# Mutating a minibinder against ribosomal protein bL21

The binder covered a patch of strands and adjoining loops on large ribosomal subunit protein bL21 from a Planctomycetota bacterium. This surface offered exposed backbone, a cluster of nonpolar side chains and flanking arginines. All structures and binding outcomes described here were predicted by computer, and none was measured.

Target sequence: MNTAVIRDRGKQYRVQEGQVLEIDLMQDAKDGAAVTFDEVLLTSNGEGEVKVGTPKVDGATVSGTVTKAVHKGKKIDVVHFRRRKDSMSKIGHRQRYTHVKITGINAG

Starting binder, 74 residues: EPSFKEVIKEIEKLIDRIARKAGGNAAKAVKNMRENLEKIKEWLADEIDDLAEEKALIVQALREYVKEFAAKLQ

Modelled complex:
């Protein structure tokens, strides 16, 4: 089974072929769109073949298809303390993400 | 946060454990892991800090790979 570690917009993800990956919201993403990750830091194939980057593995890419352009995460409460004492408010918030199915890992 | 030297030592110990436990059945994988670790060690010896975040990510990624490989030998 092919795996990789990618970096996208400052975050690292460990991915496997066929996995649905949750990444930070990609503003231009549309369901069904092709996505290519070109910052590949490590690839491996489960047969004991690993490639590491210094920093990127040359020629390596990870391909995916957007399965859900906007996915809302767990609801969290955003708590605000007001200047006047005895006042506190909660605002429900859901962080937005993009879901991408990993369709291929090319070790270069 | 452990230093790069400490993480490298951990990786070396894990690779040595794999070699002892699996013997010749994992010889090709052990050789590959050692070659990649040496590549990283040479890169880390370059003390230019403009890639410190990338160096940390790659060292941790190799550590996790070697740990998972070792766990599968059970």

Initially, the binder's second helix hydrogen-bonded to the backbone of target Val50 and Val52. Its third helix lay over target Leu41 and Leu42 and formed salt bridges with target Arg7 and Arg14. Each round introduced mutations into the best binder so far, called the template, and was judged against it.

## Round 1: Glu53 and Phe69

Mutating glutamate 53 to glutamine and phenylalanine 69 to glutamine was expected to make little difference. Both lay in the third helix. Position 53 had no stable target contact in either form, while position 69 lost its contact with target Gly48, which therefore seemed dispensable. The template stayed unchanged.

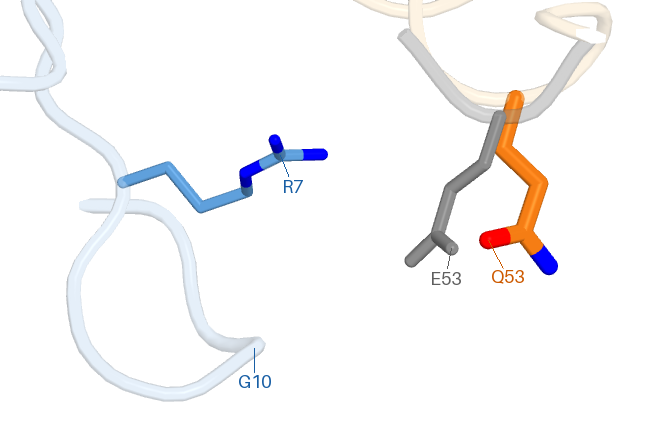
Glutamate 53 to glutamine near target Arg7 and Gly10, with the old side chain in gray, the new one in orange and target residues in blue. The close-ups each come from a single predicted structure, whose polar contacts are dashed; a bond that most other predictions lack is treated as absent in the text.

## Round 2: Trp43 and Glu53

Tryptophan 43 to phenylalanine, paired with glutamate 53 to tryptophan, was expected to hurt. In the template's second helix, Trp43 rested against target Thr54 and Pro55, and a smaller ring might cover that loop less well. However, the variant could not be placed reliably on the target, and neither mutation could be singled out. Both were discarded.

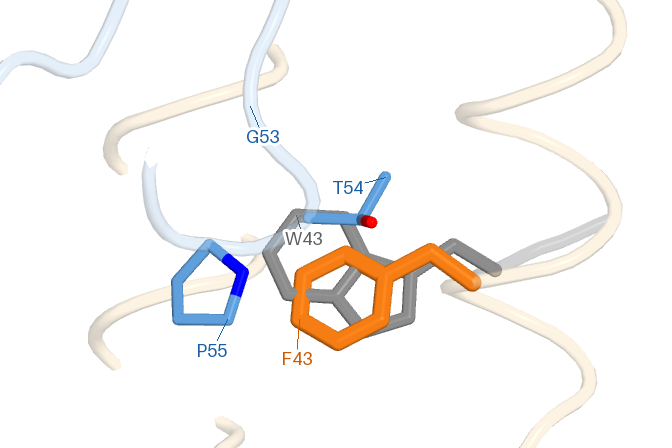
Tryptophan 43 to phenylalanine, with target Gly53, Thr54 and Pro55.

## Round 3: Asn25 and Ile58

Changing asparagine 25 to arginine and isoleucine 58 to valine was expected to help. Position 25, in the second helix, stayed out of regular contact. In the third helix, the shorter Val58 still met target Leu41 and Pro55 but exchanged target Val52 for Gly53. It may have let the helix settle more comfortably, although its contribution was not isolated. Both mutations entered the template.

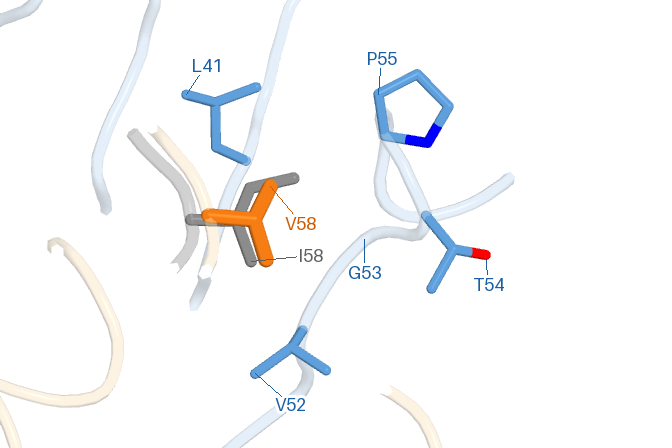
Isoleucine 58 to valine, with target Leu41, Val52, Gly53 and Pro55.

## Round 4: Leu51 and Leu62

Leucine 51 to tyrosine with leucine 62 to alanine was expected to hurt badly. The template's Leu51, in a loop, touched target Pro55, and Leu62, in the third helix, touched target Val52. No dependable binding arrangement emerged for the variant. A crowding ring or a gap left by alanine could each have been responsible, and the pair was dropped.

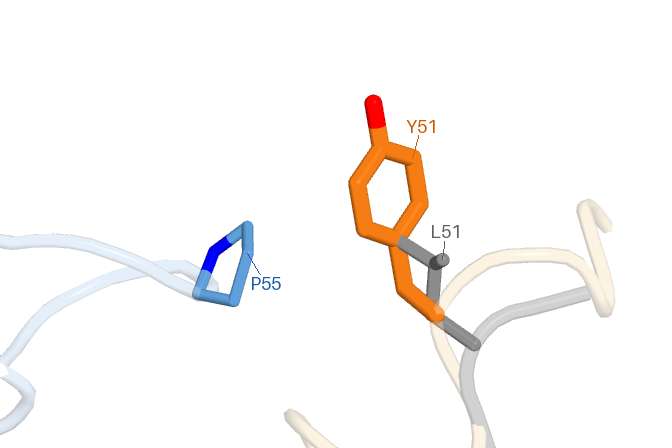
Leucine 51 to tyrosine near target Pro55, with the variant laid onto the earlier design's pose.

## Round 5: Leu57

The single mutation of leucine 57 to isoleucine was expected to help. Both residues sat against target Gln12 and Leu41 from the third helix, so the contacts did not explain the gain. Isoleucine branches closer to the backbone and may have fitted that spot more snugly. It was carried forward.

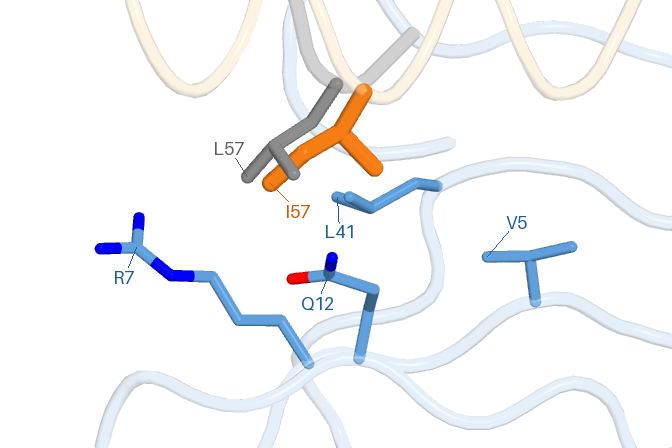
Leucine 57 to isoleucine, with target Val5, Arg7, Gln12 and Leu41.

## Round 6: Asn32

Mutating asparagine 32 to aspartate, in the second helix, was expected to hurt severely. A hydrogen bond to the backbone of target Val50 survived, but binder positions 32 and 62 both lost their packing against that valine. A new salt bridge from binder Lys28 to target Glu49 did not compensate. Aspartate is costly to bury and cannot donate hydrogen bonds as an amide does, which may explain the result. Asn32 was retained.

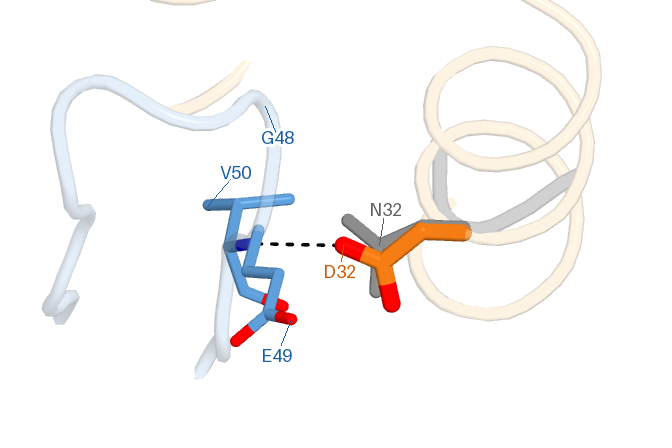
Asparagine 32 to aspartate, with target Gly48, Glu49 and Val50.

## Round 7: Glu53 and Ala61

Together, glutamate 53 to phenylalanine and alanine 61 to glutamate were expected to hurt. Glu53 by now formed a salt bridge with target Arg7, whereas phenylalanine found no lasting partner. Further along the third helix, Ala61 had nestled against target Val5 and Leu42, but glutamate kept only Val5. Either the lost ion pair or a charge on nonpolar surface could have been costly. Neither mutation was kept.

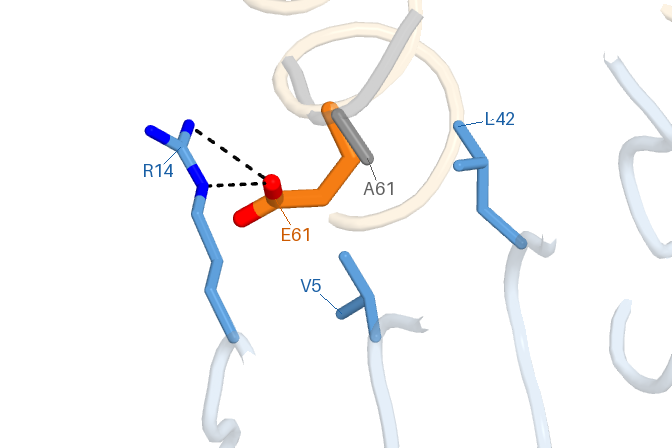
Alanine 61 to glutamate, with target Val5, Arg14 and Leu42.

## Round 8: Asn36

Asparagine 36 to tyrosine was expected to hurt greatly. From the second helix, asparagine had hydrogen-bonded to the backbone of target Val50 and Val52. Tyrosine lay across those residues and target Lys51 without either bond. Binder Lys39 also lost its backbone bond to Val52, and binder Leu62 lost both valines. The ring probably wedged the surfaces apart, and it was not adopted.

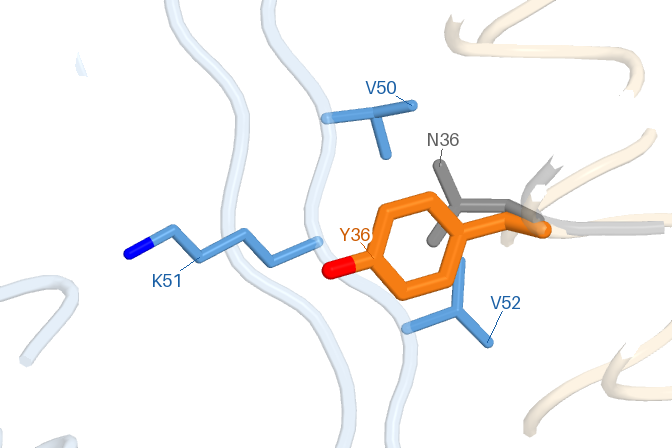
Asparagine 36 to tyrosine, with target Val50, Lys51 and Val52.

## Round 9: Asn32 and Glu54

The combination of asparagine 32 to histidine and glutamate 54 to asparagine was expected to hurt considerably. His32 leaned on target Glu49 and gave up the backbone bond to target Val50, which binder Leu62 also stopped touching. In the third helix, Asn54 reduced a salt bridge with target Arg7 to a hydrogen bond and lost contact with target Pro55. With two sites disturbed, the cost could not be apportioned. The template stood.

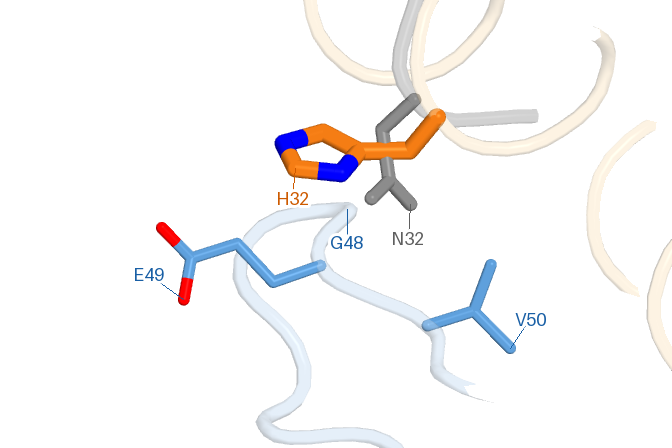
Asparagine 32 to histidine, with target Gly48, Glu49 and Val50.

## Round 10: Lys39 and Trp43

Lysine 39 to valine alongside tryptophan 43 to phenylalanine was expected to hurt heavily, and the variant's position on the target was uncertain. In the template's second helix, Lys39 bonded to the backbone of target Val52, and both residues contacted target Thr54. Valine's side chain cannot make such a bond, and phenylalanine offers less surface than tryptophan. Neither mutation was tested alone, and both were set aside.

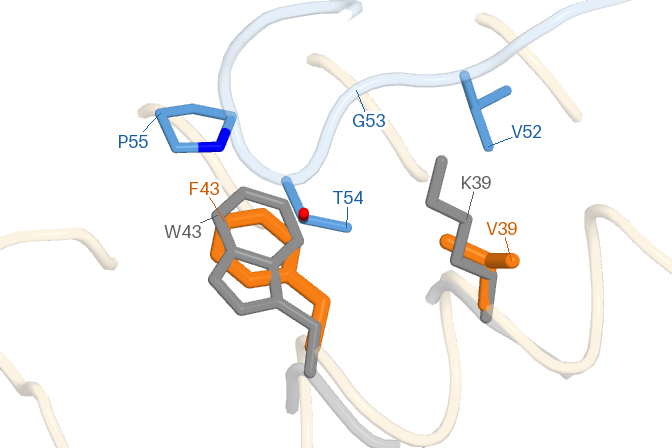
Lysine 39 to valine and tryptophan 43 to phenylalanine, with target Val52, Thr54 and Pro55.

## Round 11: Lys28 and Leu51

Lysine 28 to arginine plus leucine 51 to glutamate was expected to help. Position 28, in the second helix, made no persistent contact before or after. Leu51 no longer reached the target consistently, and Glu51 only grazed target Pro55. The contacts thus left the gain unexplained, although glutamate may suit an exposed loop better. The pair joined the template.

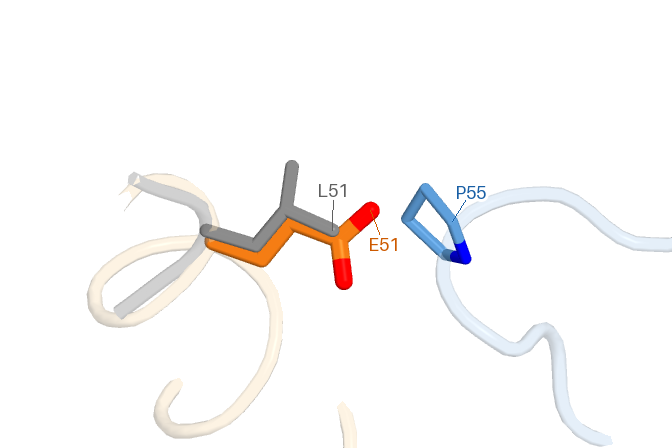
Leucine 51 to glutamate, with target Pro55.

## Round 12: Tyr65

Changing tyrosine 65 to isoleucine, in the third helix, was expected to hurt. Tyrosine spanned target Ser44 and Val50, whereas isoleucine met Ser44 and Leu42. Binder residues 54, 57 and 69 gained contacts, but binder Asn36 and Lys39 lost packing, and the salt bridge from binder Glu53 to target Arg7 disappeared. The smaller side chain apparently let the binder shift, so tyrosine was kept.

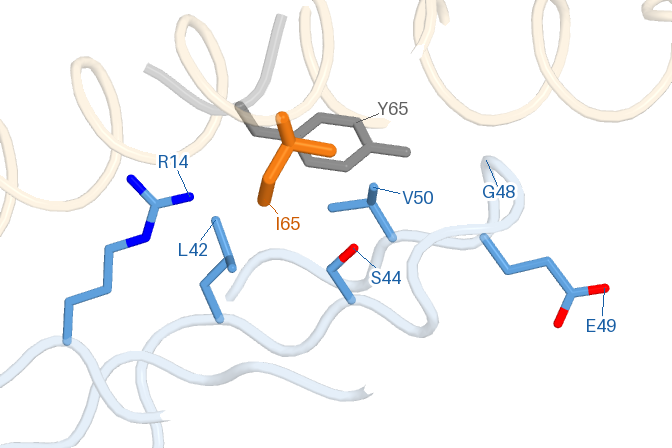
Tyrosine 65 to isoleucine, with target Leu42, Ser44 and Val50.

## Round 13: Lys72

Lysine 72 to arginine was expected neither to help nor to hurt. This mutation near the end of the third helix preserved the charge, and neither side chain engaged the target consistently. The template kept lysine.

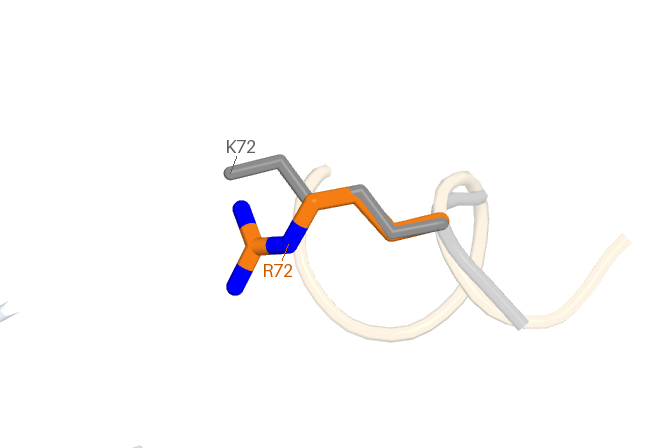
Lysine 72 to arginine, with no target residue close enough to be drawn.

## Round 14: Glu68

Shortening glutamate 68 to aspartate was expected to leave binding about the same. Both acids formed a salt bridge from the third helix to target Arg14, whose flexible side chain presumably accommodated the difference in reach. Glutamate remained.

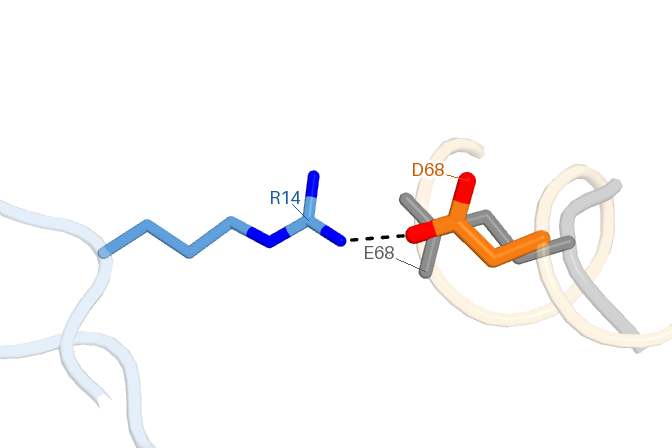
Glutamate 68 to aspartate, with target Arg14.

## Round 15: Glu53

On its own, glutamate 53 to tryptophan was expected to hurt. The ring lay against target Arg7 and Gly10 in place of the salt bridge to Arg7, and binder Phe69 regained target Gly48. The added packing seemed a poor exchange for the ion pair. Glutamine had been tolerated in round 1, but that template lacked the bridge. Glu53 stayed.

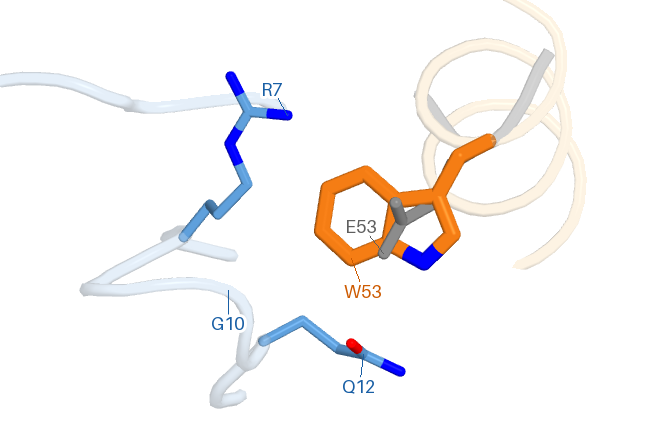
Glutamate 53 to tryptophan, with target Arg7, Gly10 and Gln12.

## Round 16: Glu12 and Val59

Mutating glutamate 12 to glycine and valine 59 to alanine was expected to hurt. Neither position contacted the target stably, and binder Phe69 touching target Gly48 did not explain the loss. Glycine might have loosened the first helix, or alanine might have thinned the third helix's internal packing. Both were discarded.

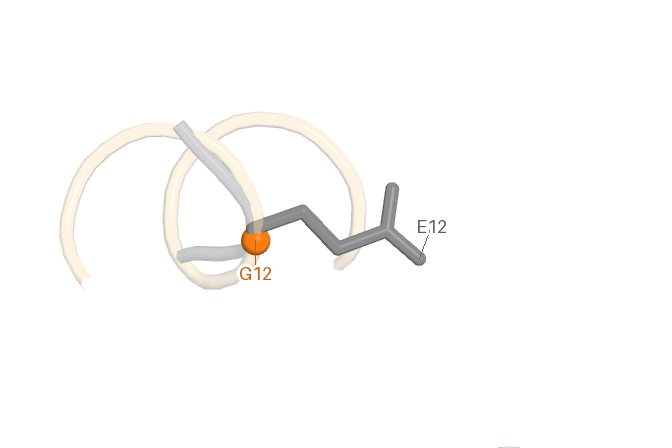
Glutamate 12 to glycine, with no target residue close enough to be drawn.

## Round 17: Glu51

Reversing a loop charge, glutamate 51 to arginine, was expected to hurt. Arginine pressed more fully against target Pro55 than glutamate had, so lost contact was not the evident cause. A positive charge may have been less suitable here, although no specific repulsion was identified. Glu51 was retained.

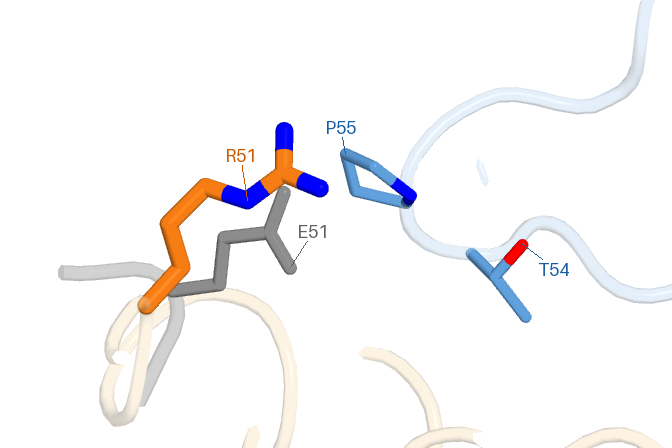
Glutamate 51 to arginine, with target Thr54 and Pro55.

## The final design

The best design was the template from round 11, carrying Arg25, Arg28, Glu51, Ile57 and Val58. It was predicted to bind far better than the starting binder, with a confidently modelled interface.

Final binder: EPSFKEVIKEIEKLIDRIARKAGGRAARAVKNMRENLEKIKEWLADEIDDEAEEKAIVVQALREYVKEFAAKLQ

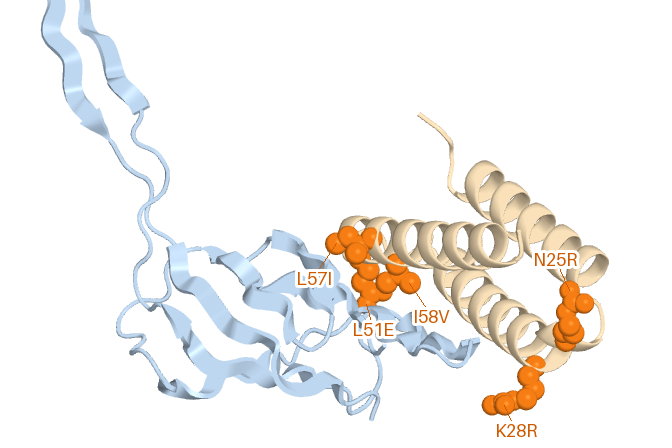
The whole final complex, with the target in pale blue, the binder in pale orange and side chains that differ from the start as orange spheres.

## What the predictions favor

Along the target strand bearing Val50 and Val52, the predictions favored side chains that hydrogen-bond to backbone: the neutral amides of binder Asn32 and Asn36, supported by Lys39. An acid at 32 or a bulky ring at 36 carried a large predicted cost.

Over the target's nonpolar cluster, they favored closely fitting side chains. Binder Ile57 and Val58 covered target Leu41, Ala61 met Val5 and Leu42, and Leu62 met Val50 and Val52. Larger aromatic residues sat to either side, with binder Tyr65 over target Ser44 and Val50, and binder Trp43 over target Thr54 and Pro55. Of these positions, only 57 and 65 were tested alone.

Opposite the target's arginines, the favored design placed acids: Glu53 and Glu54 for Arg7, and either glutamate or aspartate at 68 for Arg14. The predictions argued against trading the ion pair at 53 for a ring, shrinking Tyr65 to isoleucine or putting arginine at 51. They also cautioned against treating positions away from the interface as free to change.